User: How does a binder grip a site made of loops, where greasy side chains lie among charged ones and exposed backbone? The target is the putative gamma-glutamylcyclotransferase CG2811 from Cecidomyiini, possibly one domain of it.

Target sequence: MLHTEMFLIFVYGTLKINQPNHYLMLDPANGASRFIRNGTTDDKYPMVMGTRYNIPFLVDLKDVGLNINGEIYEVDEQMLARLDEFEGHPHYYLRKQIAVKSDDGKQYLCWTYLLTKYPEDFLKDRVFLASYENNAEFPYIKPSDRPSNGPKPSEDLDYRP

Starting 63-residue minibinder: QEALDDSGLSPAQREQFRNILETLRRIAREEGASSPRAQRIMKYLRVMYGDNPAARRILEALQ

The two are predicted to dock like this:
């Protein structure tokens, strides 16, 4: 009753080390977070860049796309709640457990955030990625830099460059 | 497949189409072509690639 339950989280996008939102994982005010290892999803999923804000989406369409590279963290309930808030779970992303193999060969069952609601043709003509890295050519646009009268990401899934 | 070389798909798109198709063939063999898993992949391939004549011919040959 007085100890904190811990959860395994797989991060594949802007929460990864050296990526724009990693600071959320480091802030003790958000809770506890500990890096475990790099990992790759056992199953294939589509990961695509989407919206005018260059957001990496991991799409809940198993068997399509690539095995996804990312990072495994152990987090407490407070950090999990903060990440749920940041990702808009359950209304925007849905948190699901998926199988991840770490780079030392061990298997983990990890929570990760998946896009489960999207237009039927969302993935058409998009490049599938195995790894996300922010880049200067198509930089991630964080919420504070977005126009106040611009669409929310959930309203911009049809955006094409 | 070499049938996609003149398809108008990029190299990355061709590789991804082949990878999904390999997954579909494996699932169809192991679980049956009518399995929910196989049907979901086939439906998705039609949405993604159905407008491409070369890809459509390959998908139609699987039925």
């Amino acid at each position: 009753m007085l100890h904190t339950e811990m959860f395994l989280i797989f991060v594949y996008g802007t929460l990864k080390i050296n990526q724009p939102n990693h600071y959320l994982m480091l802030d003790p005010a958000n809770g506890a977070s500990r890096f475990i290892r790099n990992g790759t999803t056992d199953d294939k999923y589509p990961m695509v860049m989407g919206t005018r804000y260059n957001i990496p989406f991991l799409v809940d369409l198993k068997d399509v796309g690539l095995n996804i590279n990312g990072e495994i963290y152990e987090v407490d309930e407070q950090m999990l709640a903060r990440l749920d808030e940041f990702e808009g779970h359950p209304h925007y992303y849905l948190r699901k457990q998926i199988a991840v193999k770490s780079d030392d060969g061990k298997q983990y069952l990890c929570w990760t955030y998946l896009l489960t609601k999207y237009p039927e043709d969302f993935l058409k003509d998009r490049v599938f990625l195995a790894s996300y890295e922010n880049n200067a050519e198509f930089p991630y646009i964080k919420p504070s830099d977005r126009p106040s009268n611009g669409p929310k990401p959930s309203e911009d899934l049809d955006y094409r460059p | 497949q070499e049938a996609l070389d003149d398809s108008g798909l990029s190299p990355a798109q061709r590789e991804q189409f082949r990878n999904i198709l390999e997954t579909l063939r494996r699932i169809a063999r192991e679980e049956g072509a009518s399995s929910p898993r196989a049907q979901r992949i086939m439906k998705y391939l039609r949405v993604m690639y159905g407008d491409n004549p070369a890809a459509r011919r390959i998908l139609e040959a699987l039925q």

Expert: It has to cover the greasy surface while giving polar groups partners for the water they lose. Every structure and binding outcome here is computed, not measured.

User: The first trial is T23S+M48A. Binder Thr23, in helix 1, rests against target Asp63, while Met48, in helix 2, grazes target Val64, Leu123, Lys124 and Phe128. Would this be expected to raise or lower binding?

Expert: Raise it, most likely, so both swaps carry forward. Ser23 only brushes target Lys44 and Asp63, and the Ala48 backbone hydrogen-bonds to target Lys124. Less bulk may let the helices settle closer, though neither swap can be credited alone.

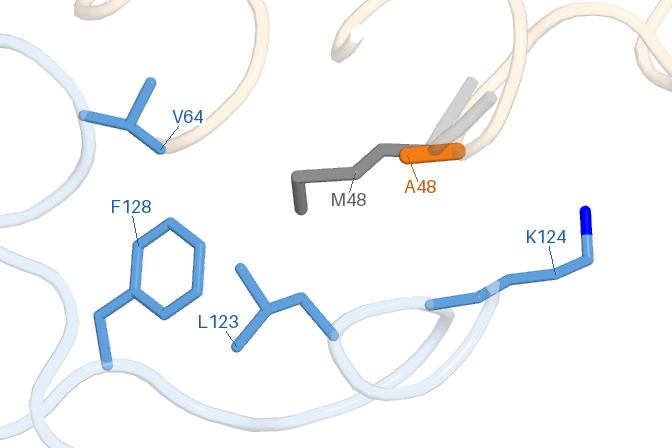
M48A beside target Val64, Leu123, Lys124 and Phe128, with the old side chain gray, the new one orange and target residues blue. In every panel, a dashed line is a polar contact in that particular model; a bond that most other predictions lack is treated as absent in the text.

User: Binder Val47, in helix 2, lies against target Glu120 and Asp121. Is the V47N variant predicted to bind weaker or stronger than the best design so far?

Expert: Weaker, most likely, so valine stays. Asn47 touches Glu120 but loses Asp121, perhaps because an amide covers the carbon portions of these acids less well.

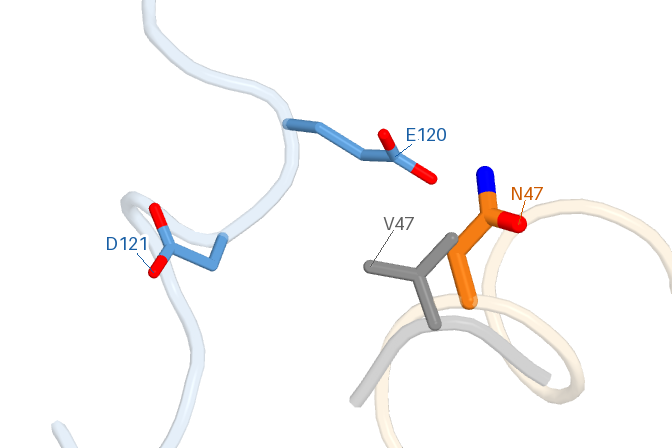
V47N with target Glu120 and Asp121.

User: Binder Ala12 in helix 1 and Pro36 in helix 2 make no lasting target contact. What affinity change is expected for A12I+P36E?

Expert: A predicted increase, and both are kept. Ile12 reaches target Val127, while Glu36 stays off the interface. Added hydrophobic contact, a change in helix 2 itself, or both could be responsible.

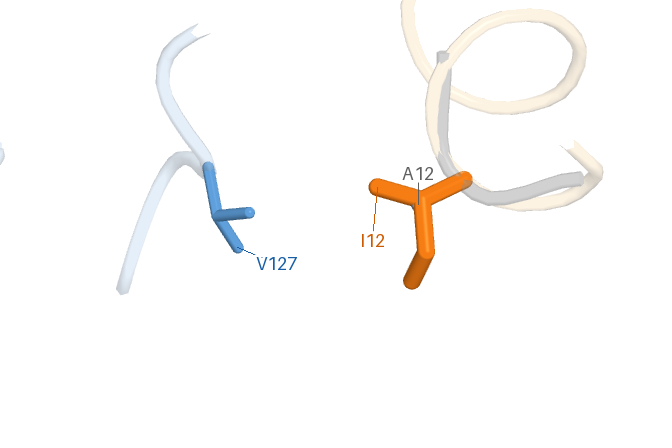
A12I with target Val127.

User: Binder Ser23 brushes target Lys44 and Asp63. Would S23N be expected to raise or lower binding?

Expert: Neither; predicted binding is about the same, and serine stays. Asn23 hydrogen-bonds to the target's Asp63 backbone, which may only repay the cost of shedding water.

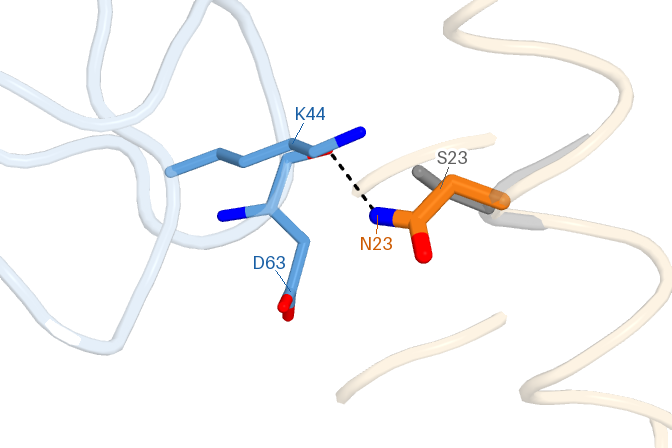
S23N with target Lys44 and Asp63.

User: Binder Ile20, in helix 1, contacts target Val64. Arg40, in helix 2, lies on target Leu61 and forms a salt bridge with Asp63. Is the I20K+R40K variant predicted to bind weaker or stronger?

Expert: Much weaker, most likely, and the pair is dropped. No reliable bound arrangement emerges. Charge beside a greasy valine could be costly, as could losing arginine's broad hydrogen-bonding tip.

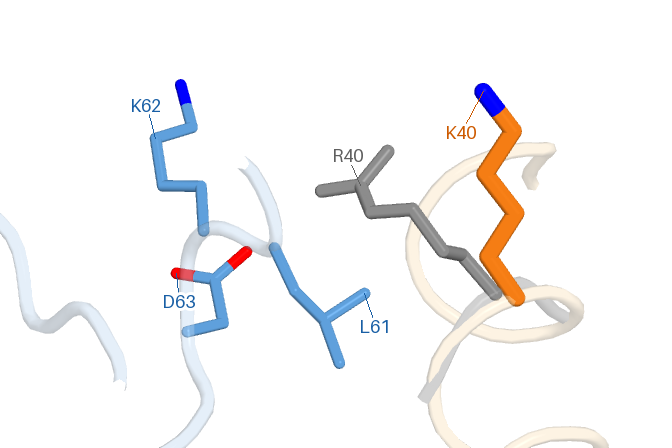
R40K laid onto the earlier design's pose, with target Leu61, Lys62 and Asp63.

User: In binder helix 2, Arg37 pairs with target Asp63 near the like-charged Lys62, and Tyr44 covers target Leu61, Val64 and Leu123. What is the expected affinity change for R37L+Y44K?

Expert: A large predicted decrease, so neither is kept. The binder's placement becomes uncertain. Removing a salt bridge and an aromatic cover together plausibly explains it, but their shares are unknown.

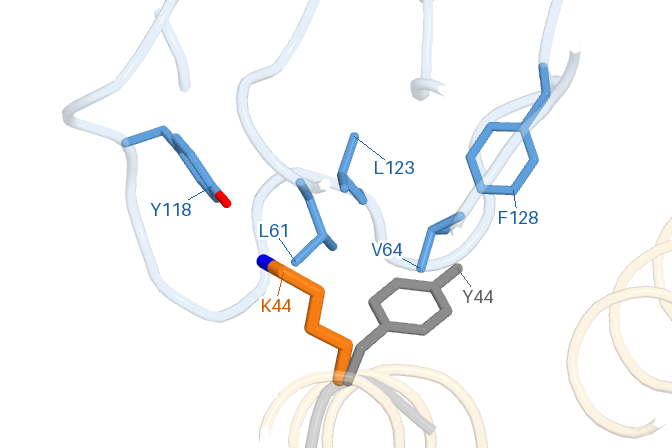
Y44K laid onto the earlier design's pose, with target Leu61, Val64, Tyr118, Leu123 and Phe128.

User: Binder Ile20 still sits against target Val64. Would I20T be expected to raise or lower binding?

Expert: Raise it, most likely, making this the best design so far. Thr20 only skims Val64, but binder Tyr44 now also meets target Phe128. A smaller, uncharged side chain may leave room for that ring to seat better.

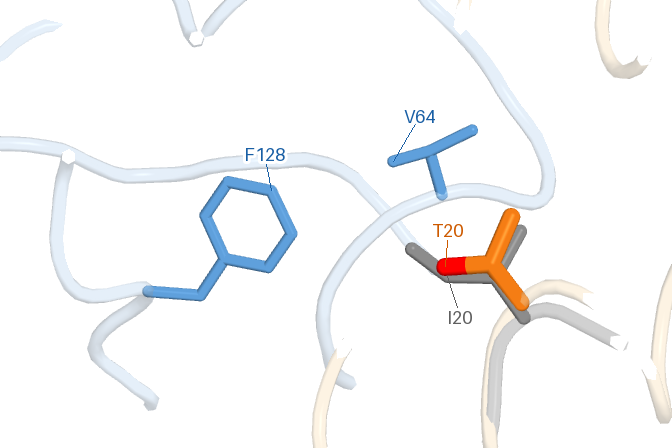
I20T with target Val64 and Phe128.

User: V47I enlarges the binder residue against target Glu120 and Asp121. Is this variant predicted to bind weaker or stronger?

Expert: Probably neither, so valine remains. Ile47 touches the same acids, and binder Ile12 sits more firmly on target Val127. The extra carbon seems to add little.

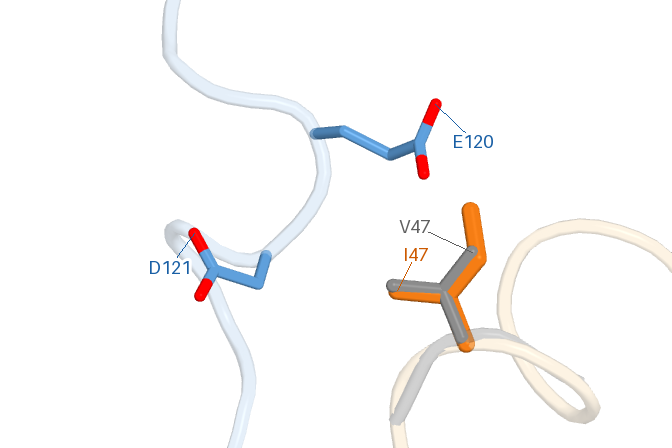
V47I with target Glu120 and Asp121.

User: In binder helix 1, Ile12 now grazes target Val127, while Gln16 lies on target Phe128 and hydrogen-bonds to the backbone of Arg126 and Phe128. What affinity change is expected for I12L+Q16L?

Expert: A predicted decrease, and both are set aside. Leu12 has no stable contact, and Leu16 meets target Gly65, Leu66 and Phe128 without the hydrogen bonds. Binder Gln13 lets go of target Asp125, and binder Arg40 and Ile41 of target Asp63. New links from binder Arg26, Arg40 and Lys43 to target Asp63, the Asp60 backbone and Glu120, respectively, apparently fail to compensate.

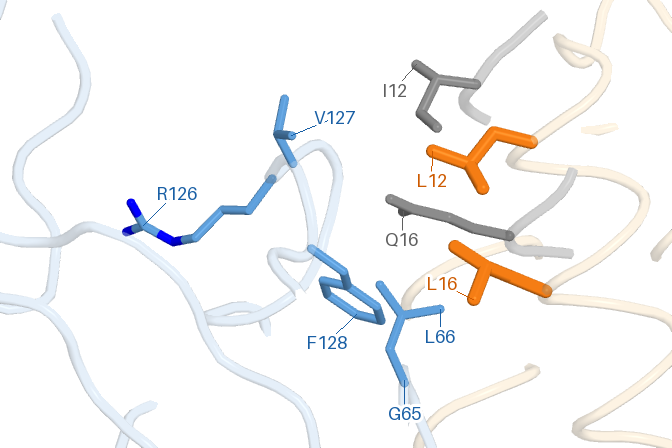
I12L+Q16L with target Gly65, Leu66, Arg126, Val127 and Phe128.

User: Binder Ile58, in helix 3, has no regular target partner. Would I58R be expected to raise or lower binding?

Expert: Likely neither, so it is not adopted. Arg58 also stays clear, which may be why. Binder Arg26 gains a salt bridge to target Asp63 and binder Arg37 presses against that acid, without evident benefit.

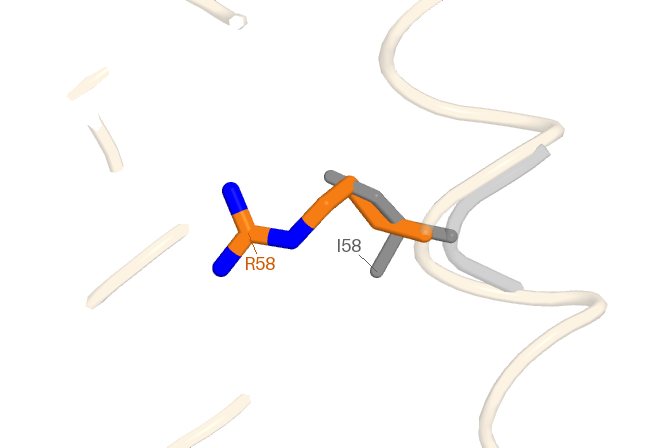
I58R, with no target residue close enough to draw.

User: The backbone of binder Ala48 hydrogen-bonds to target Lys124. Is the A48Y variant predicted to bind weaker or stronger?

Expert: Far weaker, most likely, so alanine stays. The complex cannot be modelled with confidence. A bulky ring probably does not fit where the backbone comes so close to the target.

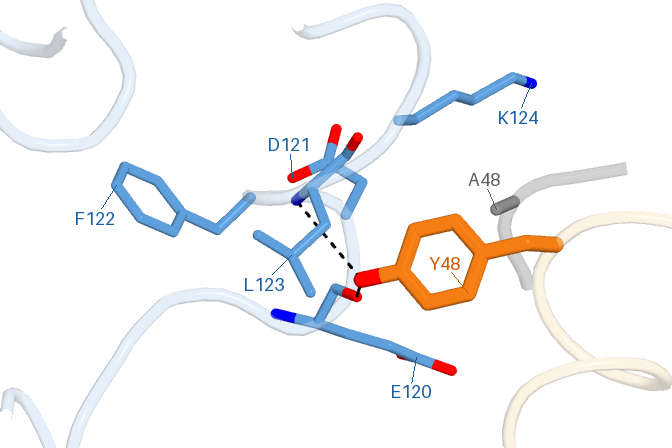
A48Y with target Glu120, Asp121, Phe122, Leu123 and Lys124.

User: Binder Lys43, in helix 2, just reaches target Glu120, and Val47 contacts that acid and Asp121. What is the expected affinity change for K43R+V47I?

Expert: None to speak of is predicted, and neither is kept. Arg43 forms a salt bridge with Glu120, while Ile47 retains valine's partners. Competition from water may make that bridge worth little.

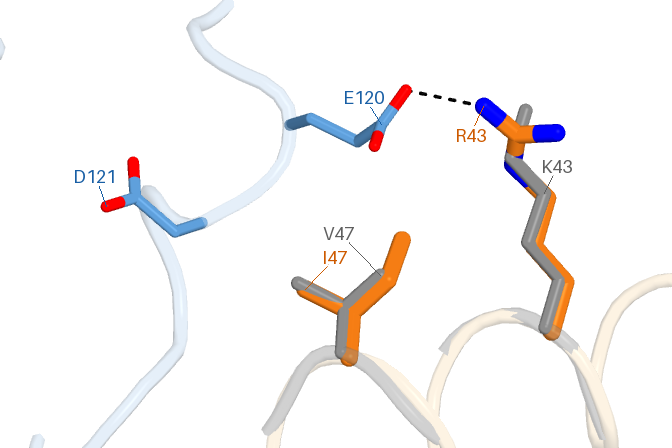
K43R+V47I with target Glu120 and Asp121.

User: In binder helix 1, Gln13 hydrogen-bonds to target Asp125, and Gln16 to the target backbone at Arg126 and Phe128. Would Q13N+Q16R be expected to raise or lower binding?

Expert: Lower it sharply, most likely, so both glutamines stay. Asn13 loses contact, and Arg16 still lies on Phe128 but bonds only to the Arg126 backbone. Binder Ala48 releases target Lys124, binder Arg40 trades target Asp63 for the Asp60 backbone, and binder Lys43 leans on target Glu120. Glutamine's reach and amide may hold this loop in register, though the swaps are not separated.

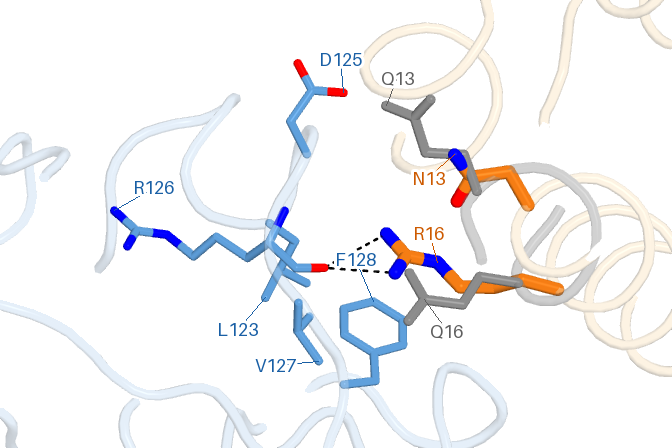
Q13N+Q16R with target Leu123, Asp125, Arg126, Val127 and Phe128.

User: In the best design so far, Ser23 hydrogen-bonds to the backbone of target Asp63. Is the S23D variant predicted to bind weaker or stronger?

Expert: Probably about equally, and serine remains. Asp23 instead forms a salt bridge with target Lys44, and binder Ile12 settles onto target Val127. It looks like an even exchange of polar contacts.

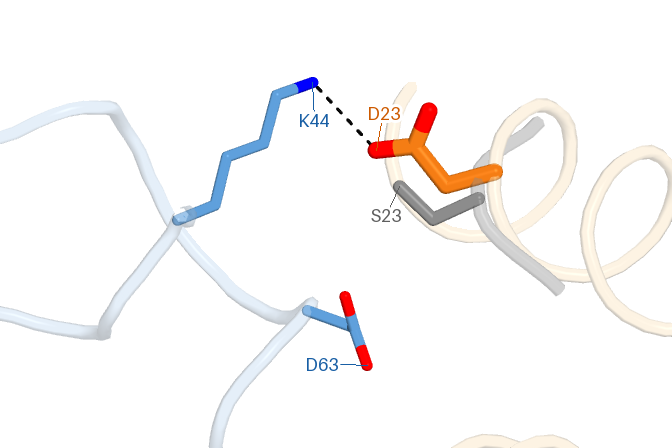
S23D with target Lys44 and Asp63.

User: Gln1, at the binder's looped tip, has no steady partner, while Val47 meets target Glu120 and Asp121. What affinity change is expected for Q1N+V47I?

Expert: Essentially none is predicted, so neither carries forward. Asn1 stays free, Ile47 meets the same acids, and binder Ile12 again rests on target Val127. Valine and isoleucine appear interchangeable at position 47.

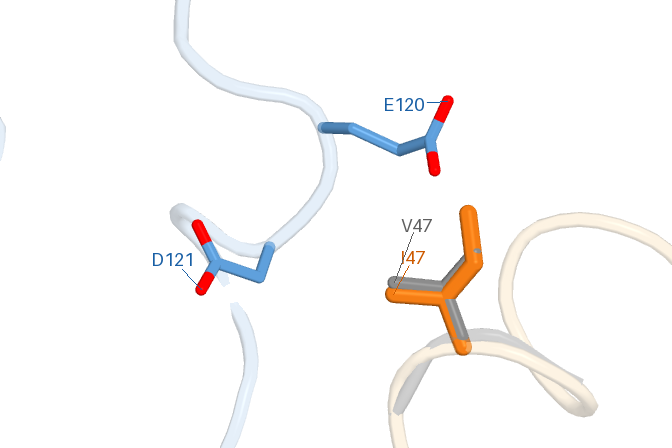
V47I with target Glu120 and Asp121.

User: Binder Ile41, in helix 2, abuts target Asp63, and Asp51, in the following loop, forms a salt bridge with target Lys124. Would I41F+D51E be expected to raise or lower binding?

Expert: Lower it greatly, most likely, and both are discarded. There is no dependable complex to inspect. The ring may crowd Asp63, or the longer acid may misalign the bridge.

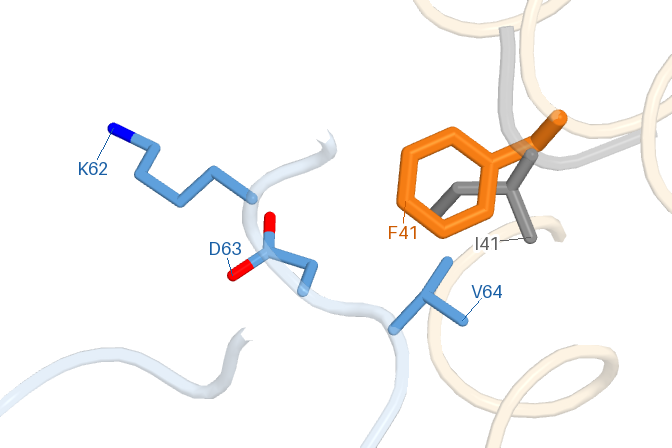
I41F with target Lys62, Asp63 and Val64.

User: Binder Ser23 bonds to the target's Asp63 backbone, and Asp51 pairs with target Lys124. Is the S23L+D51W variant predicted to bind weaker or stronger?

Expert: Much weaker, most likely, so neither is retained. No convincing binding geometry appears. Both swaps replace a small polar partner with hydrophobic bulk, and either could be the cause.

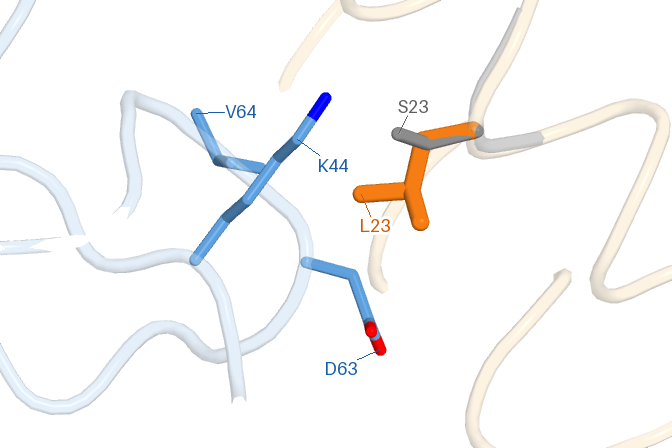
S23L laid onto the earlier design's pose, with target Lys44, Asp63 and Val64.

User: Which design comes out best overall?

Expert: The one carrying A12I+I20T+T23S+P36E+M48A, which has a confidently modelled interface and is predicted to bind far better than the start.

Its sequence: QEALDDSGLSPIQREQFRNTLESLRRIAREEGASSERAQRIMKYLRVAYGDNPAARRILEALQ

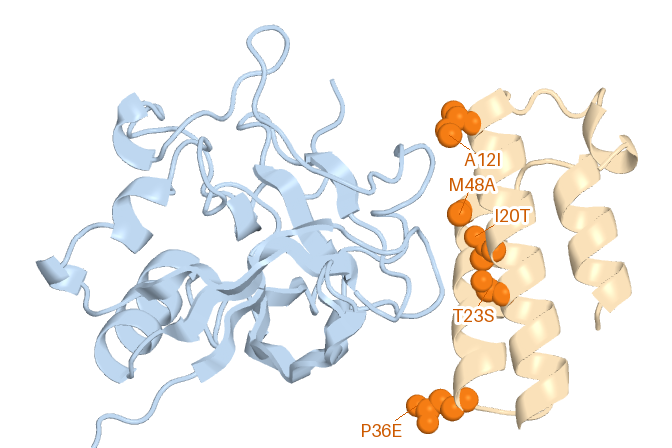
The whole final complex, target pale blue and binder pale orange, with side chains that differ from the start as orange spheres.

User: What does this target want from a binder?

Expert: The predictions favor an aromatic center ringed by polar contacts. Binder Tyr44 covers target Leu61, Val64, Leu123 and Phe128. Binder Arg37 and Arg40 pair with target Asp63, which binder Ile27 and Ile41 flank. Binder Gln13 and Gln16 hydrogen-bond along the target loop from Asp125 to Phe128, while binder Asp51 and the Ala48 backbone hold target Lys124. Much of this rests on modelled contacts and paired swaps, so individual contributions are uncertain.

Elsewhere on the binder, the predictions favor tiny alanine at 48, threonine over isoleucine at 20, a small polar residue at 23 and a branched hydrophobic one at 47. They argue against a large ring at 48 and asparagine at 47. From paired swaps only, they also warn against lysine at 20 or 44, extra greasy bulk at 23, 41 or 51, and replacing the interface glutamines or arginines. Extra salt bridges at the rim bring no predicted gain.